Designing a nanobody against an AraC-type sugar-binding domain

The surface this nanobody covers is a patch of beta strands and neighbouring loops, with basic, polar and hydrophobic side chains. It belongs to an AraC-type arabinose-binding/dimerisation domain-containing protein from Acidobacteriota. Every structure and binding effect described here is computed, not measured.

Target sequence: MQFNLAHEVEQLRTEEPWQTSGRNAKTIVKYPDFRIVLTVLKANMRIQEHRTVGRISVQIIVGHVRLHVGGETFDLPQDRLLALDAALPHDVEALEDSAFLLTIAFPATH

Starting nanobody: QVQLQESGGGLVQPGGSLRLSCAASGSSISIYDMGWYRQAPGKQRELVAAILDNGIIDYADSVKGRFTISRDNAKNTVYLQMNSLKPEDTAVYYCTALNDKLYLEYWGQGTQVTVSS

Numbering is sequential along each chain and follows no antibody scheme. Residues belong to the binder unless marked as the target's. Each mutant is made from the running best, initially the starting nanobody.

Mutant 1. Problem: Assuming Asn54→Asp/Glu105→Gln were built, would it beat the running best? Solution: Probably not; predicted binding falls far short. Asn54 in CDR2 only grazes target Lys30, while Glu105 in CDR3 lies against target Thr52 and Val53 and hydrogen-bonds to the latter's backbone. The mutant has no reliable modelled placement, and neither change in charge can be blamed alone.

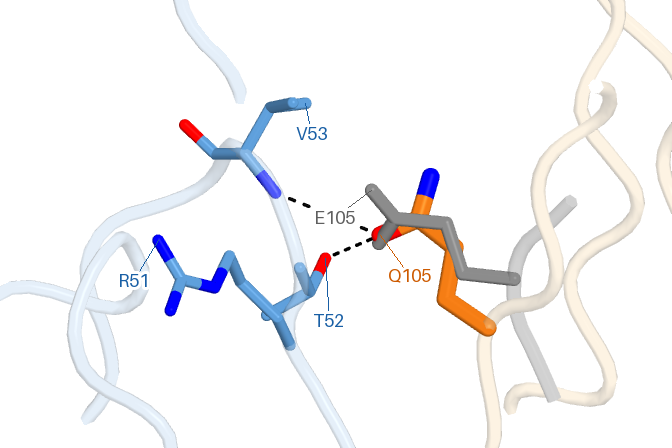
Glu105→Gln is shown with the old side chain gray, the new one orange, and target Arg51, Thr52 and Val53 blue. Dashes in these pictures mark polar contacts in a single prediction; the text follows the consensus of the predictions, so the two can differ.

Mutant 2. Problem: Does Asp53→Gly/Tyr59→Leu/Lys101→Ser compromise predicted binding? Solution: Yes, severely. Asp53 forms a salt bridge with target Lys30, Tyr59 skims target Thr109, and Lys101 rests on target Ala25 and Lys26. No convincing complex emerges, perhaps because an acid and a long contacting side chain disappear together.

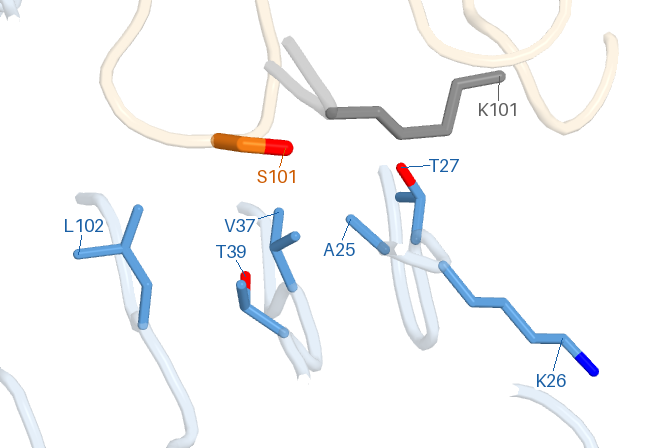
Lys101→Ser is shown near target Ala25, Lys26 and Thr27.

Mutant 3. Problem: If Asp53→Thr/Ile56→Val were the only difference from the running best, would binding remain the same? Solution: No, it is predicted to drop sharply. Threonine lacks the charge that pairs with target Lys30, and valine offers target Pro32 less surface than isoleucine. Either CDR2 change could matter, but the new contacts are too uncertain to read.

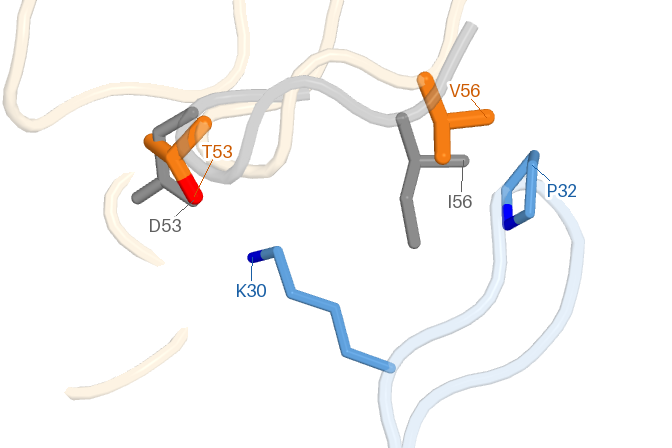
Ile56→Val and Asp53→Thr appear beside target Lys30 and Pro32.

Mutant 4. Problem: Which label fits Ile56→Thr/Asp58→Ser/Leu102→Trp: beneficial, detrimental or neutral? Solution: Neutral in the prediction, so the starting design stays. Positions 56 and 58 still meet target Pro32, and Ser58 adds target His110. Where leucine hardly reaches target Arg23, tryptophan spreads over target Arg23, Asn24, Ala25, Thr39 and Ile47. Losses may offset this: Tyr103 gains target Ile104 but leaves target Thr39 and Ile47, and Asp100 leaves target Val37.

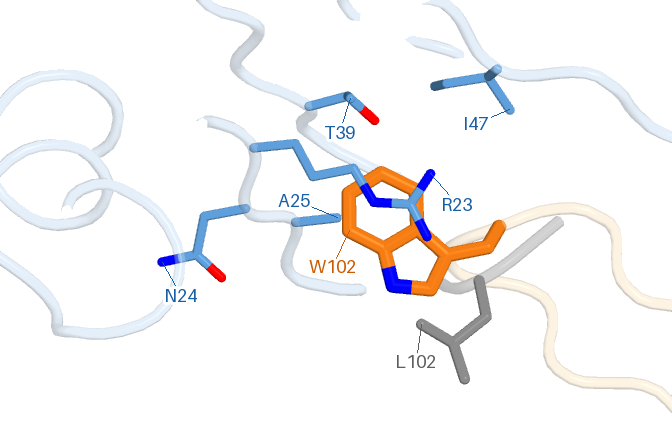
Leu102→Trp is shown with target Arg23, Asn24, Ala25, Thr39 and Ile47.

Mutant 5. Problem: Is Leu52→Trp/Tyr103→Asn/Glu105→Thr predicted to strengthen or weaken binding? Solution: To weaken it greatly. Leu52 sits on target Lys30 and Pro32, Glu105 on target Thr52 and Val53, and Tyr103 among target Ile47, His50, Phe100 and Leu102. Asparagine seems ill suited to that largely hydrophobic site, although without a dependable structure this is only one candidate cause.

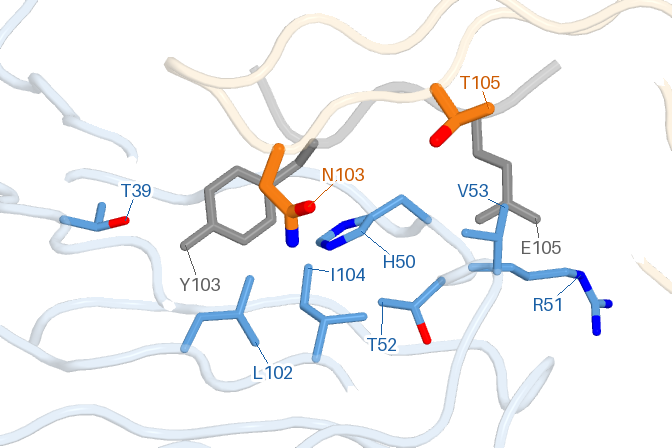
Tyr103→Asn and Glu105→Thr appear with target His50, Thr52, Val53 and Leu102.

Mutant 6. Problem: Assuming Leu52→Phe/Ile57→Thr were built, would it beat the running best? Solution: Most likely, yes; predicted binding improves, and both replacements carry forward. Phe52 keeps target Lys30 and Pro32 and adds target Tyr31. Leu47 and Ala50 take over from Ile56 against target Pro32, while Asp100 loses its salt bridge to target Lys30. The broader ring may help, but position 57, with no lasting target contact before or after, could act indirectly.

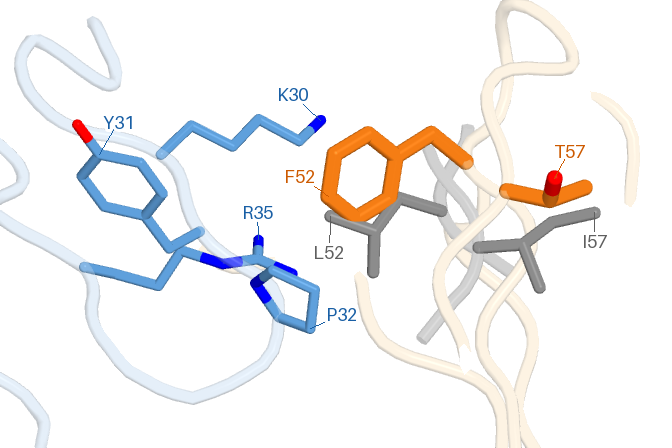
Leu52→Phe and Ile57→Thr are shown with target Lys30, Tyr31 and Pro32.

Mutant 7. Problem: Does Phe52→Leu/Leu98→Phe/Leu102→Trp compromise binding? Solution: No, it is a predicted improvement and becomes the running best. Restoring Leu52 gives up target Tyr31, but Phe98 reaches target Ile104 as well as Phe106. Trp102 covers target Arg23 and Asn24, with a backbone hydrogen bond to the arginine. Elsewhere, Asp100 regains target Lys30, Tyr37 meets target Val53, and Tyr103 hydrogen-bonds to target His90. The larger CDR3 rings plausibly fill the interface better, though their contributions are not separated here.

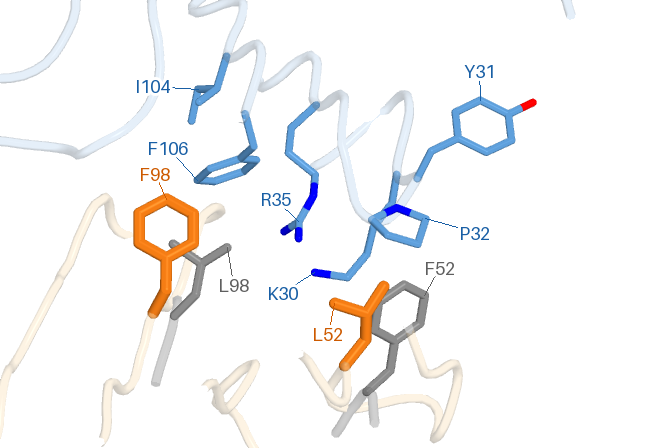
Phe52→Leu and Leu98→Phe appear with target Lys30, Pro32, Ile104 and Phe106.

Mutant 8. Problem: If Trp102→Gln were the only difference, would binding remain the same? Solution: No, it is expected to decrease. Glutamine merely brushes target Arg23, losing the backbone hydrogen bond and the contact with target Asn24. Glu105 also releases target Thr52, and Trp107 leaves target Val53. This suggests that the broad indole ring both covers the target and steadies CDR3.

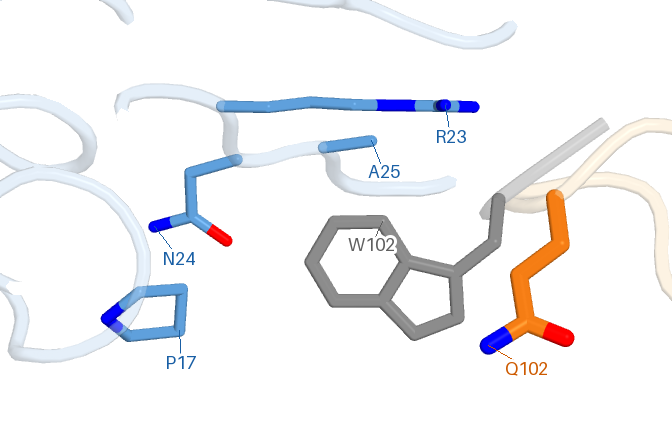
Trp102→Gln is shown beside target Pro17, Arg23 and Asn24.

Mutant 9. Problem: Is Asp33→Met/Leu52→Phe beneficial, detrimental or neutral? Solution: Strongly detrimental, as computed. Asp33 in CDR1 forms salt bridges with target Lys30 and Arg35, and Leu52 touches the same lysine. The mutant finds no credible binding position. Since Phe52 is tolerated in mutant 6, the missing negative charge is the likelier cause.

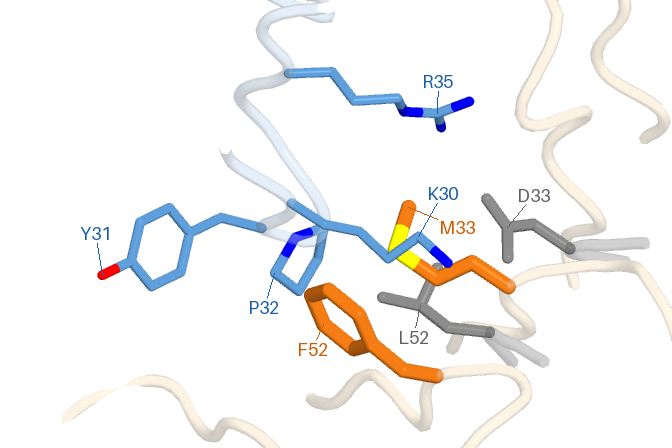
Leu52→Phe and Asp33→Met appear near target Lys30, Pro32 and Arg35.

Mutant 10. Problem: Is Leu52→Asp/Asp100→His/Glu105→Thr predicted to strengthen or weaken binding? Solution: To weaken it by a wide margin. Asp100 pairs with target Lys30 and Arg35 and hydrogen-bonds to target Thr27, and histidine cannot supply its negative charge. Leu52's contact with target Pro32 and Glu105's hydrogen bond to target Thr52 are also at stake, and no trustworthy structure shows what survives.

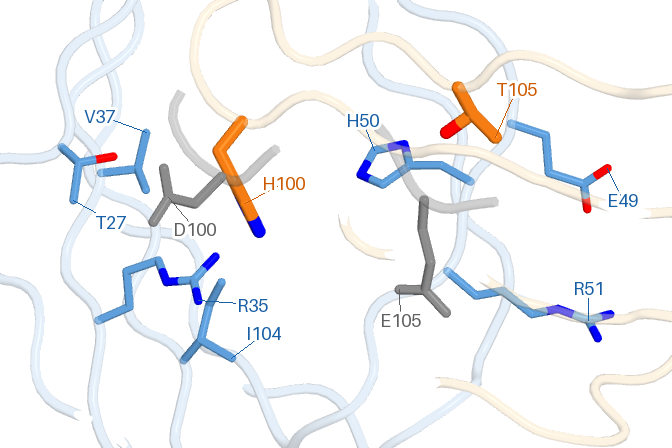
Asp100→His and Glu105→Thr are shown with target Thr27, Arg35, His50 and Arg51.

Mutant 11. Problem: Assuming Asp58→Ser were built, would it beat the running best? Solution: Most likely, yes; modelled binding improves, and Ser58 is kept. Aspartate and serine both lie against target Pro32 and Thr109 and hydrogen-bond to the threonine, so the contacts do not explain the gain. A neutral hydroxyl may simply cost less to pull out of water than a carboxylate with no charged partner.

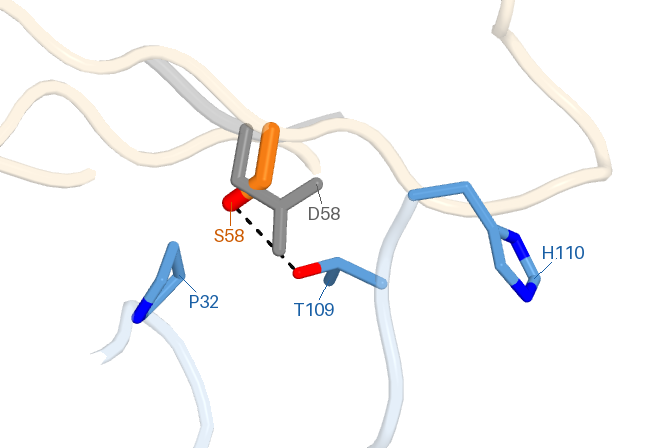
Asp58→Ser appears beside target Pro32, Thr109 and His110.

Mutant 12. Problem: Does Phe98→Asp/Lys101→Leu/Trp102→Leu compromise predicted binding? Solution: Yes, heavily. In the running best, Phe98 covers target Ile104 and Phe106, Lys101 touches target Ala25, and Trp102 spans target Pro17, Arg23 and Asn24. The mutant cannot be placed with confidence. Removing both rings while bringing a charge to a hydrophobic patch is a plausible reason.

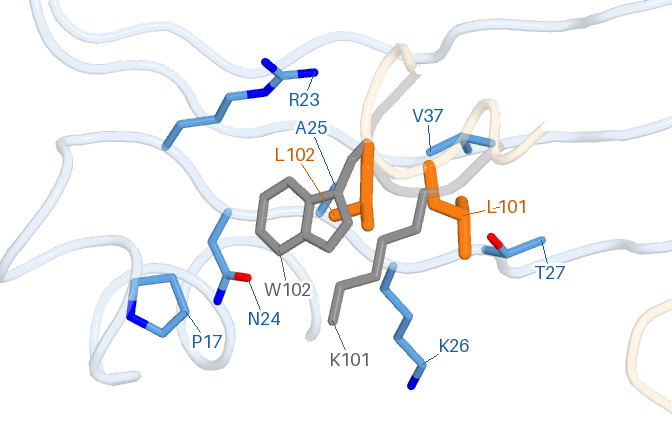
Lys101→Leu and Trp102→Leu are laid onto the earlier design's pose, near target Pro17, Arg23, Asn24 and Ala25.

Mutant 13. Problem: If Trp102→Glu were the only difference, would binding remain the same? Solution: No, predicted binding falls. Glutamate keeps the backbone hydrogen bond to target Arg23 but forms no salt bridge, and the ring's packing against target Pro17, Arg23 and Asn24 vanishes. Neighbouring CDR3 residues gain some contacts and lose others. As with glutamine, a flexible polar chain seems a poor substitute for a wide, flat surface.

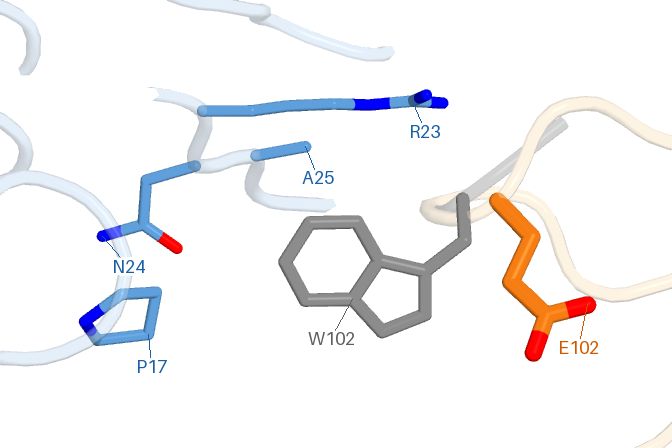
Trp102→Glu is shown with target Pro17, Arg23 and Asn24.

Mutant 14. Problem: Which label fits Tyr103→Asp: beneficial, detrimental or neutral? Solution: Detrimental, by prediction. Tyrosine nestles among target His50, Thr52, His90, Leu102 and Ile104, hydrogen-bonding to both histidines. Aspartate retains only target His50, and Glu105 loses target Thr52. The short acid apparently leaves this site underfilled.

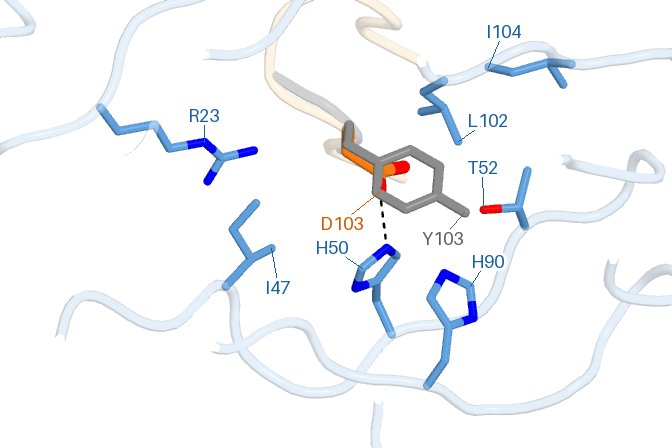
Tyr103→Asp appears among target His50, Thr52, His90, Leu102 and Ile104.

Mutant 15. Problem: Is Asp53→Thr predicted to strengthen or weaken binding? Solution: To weaken it. In this background both residues make only glancing contact with target Lys30, so direct contacts explain little. Longer-range attraction to the lysine may matter, as may shifts in CDR3, where Tyr103 loses hydrogen bonds to target His50 and His90 despite new contacts elsewhere.

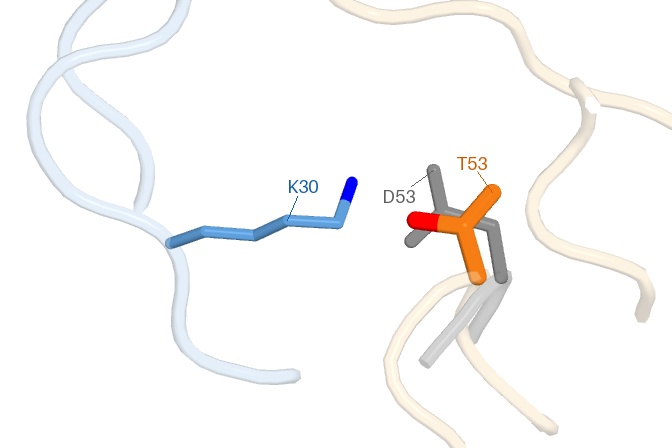
Asp53→Thr is shown beside target Lys30.

Mutant 16. Problem: Assuming Glu105→Gly were built, would it beat the running best? Solution: Probably not; computed binding falls short. Glutamate rests on target Thr52 and hydrogen-bonds to it, whereas glycine only skims target Arg51. Tyr103 gains target Ile56 but loses its hydrogen bond to target His90. Besides removing a contact, glycine may loosen the loop.

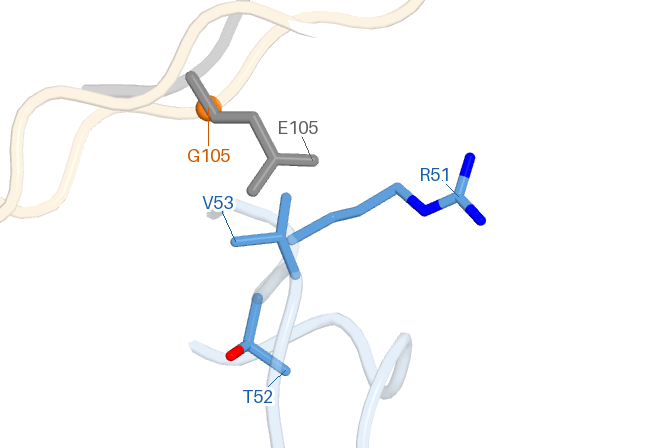
Glu105→Gly appears with target Arg51, Thr52 and Val53.

Mutant 17. Problem: Does Leu52→Ile/Phe98→Ile/Asp100→His compromise predicted binding? Solution: Yes, by a large amount. The isoleucines preserve hydrophobicity but change the shapes facing target Pro32 and Phe106, while histidine removes an acid paired with target Lys30 and Arg35. The modelled complex is unreliable. Mutant 10 shares His100 and this outcome, which casts suspicion on that replacement without isolating it.

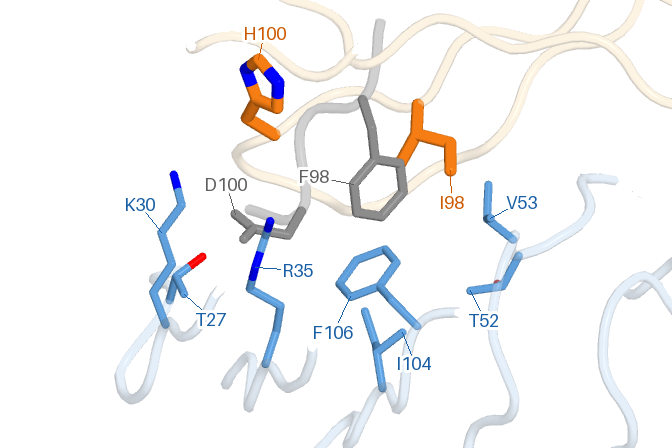
Asp100→His and Phe98→Ile are shown with target Lys30, Arg35, Ile104 and Phe106.

Mutant 18. Problem: If Asp100→Gly/Tyr103→Met were the only difference, would binding remain the same? Solution: No, a steep decrease is predicted. Glycine cannot form salt bridges with target Lys30 and Arg35, and methionine lacks the ring and hydroxyl that tyrosine presents to target His90. No clear arrangement results, possibly because both CDR3 footholds are disturbed at once.

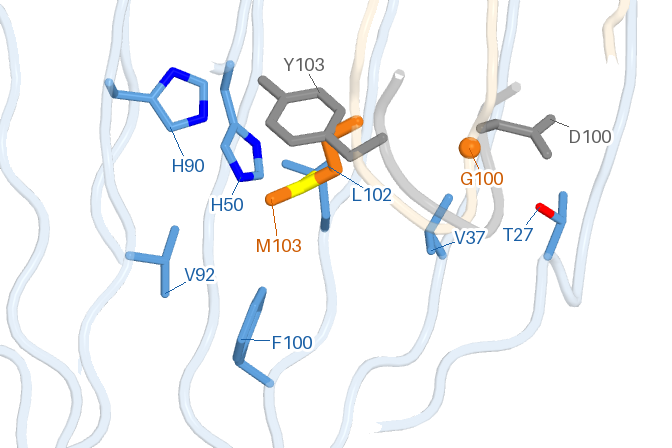
Tyr103→Met and Asp100→Gly appear with target Thr27, Val37, His50 and His90.

Mutant 19. Problem: Is Asp33→Ser/Ser58→Asn/Trp102→Tyr beneficial, detrimental or neutral? Solution: Highly detrimental in the prediction. It removes an acid facing target Lys30 and Arg35, enlarges the residue beside target Thr109, and shrinks the ring over target Arg23. The new contacts cannot be assigned. Losing Asp33, as in mutant 9, is a reasonable suspect, but any of the replacements could contribute.

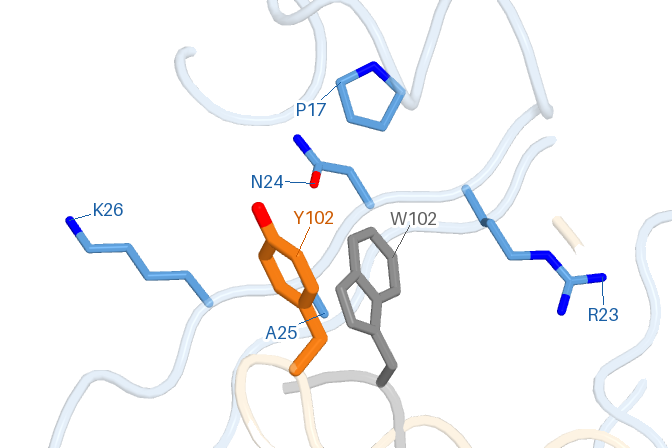
Trp102→Tyr is shown near target Pro17, Arg23 and Asn24.

The best design overall is mutant 11, which differs from the start by Ile57→Thr/Asp58→Ser/Leu98→Phe/Leu102→Trp. It is predicted to bind far better than the starting nanobody, with a confidently modelled interface.

Final sequence: QVQLQESGGGLVQPGGSLRLSCAASGSSISIYDMGWYRQAPGKQRELVAAILDNGITSYADSVKGRFTISRDNAKNTVYLQMNSLKPEDTAVYYCTAFNDKWYLEYWGQGTQVTVSS

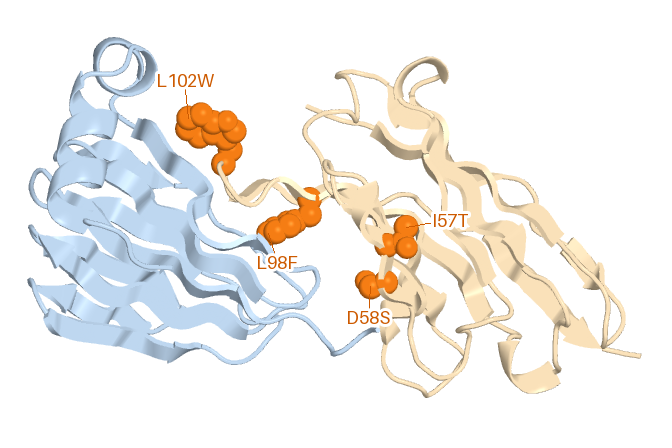
The whole final complex shows the target pale blue, the binder pale orange, and side chains that differ from the start as orange spheres.

What does this target want from a binder? The predictions favor acids facing target Lys30 and Arg35: Asp33 and Asp100 for salt bridges, with Asp53 nearby. Every mutant lacking Asp33 or Asp100 fares far worse, although each also carries other replacements.

In CDR3 they favor large aromatics: Trp102 over target Pro17, Arg23 and Asn24, Tyr103 among target His50, His90 and Leu102, and, on less direct evidence, Phe98 against target Ile104 and Phe106. Glu105 supplies a hydrogen bond to target Thr52. In CDR2, leucine or phenylalanine fits at position 52, small neutral serine is preferred to aspartate at 58, and Thr57's own contribution is unknown.

The changes to avoid, by these predictions, are removing the acids at the basic patch, trading the CDR3 rings for smaller polar or charged side chains, and cutting Glu105 back to glycine.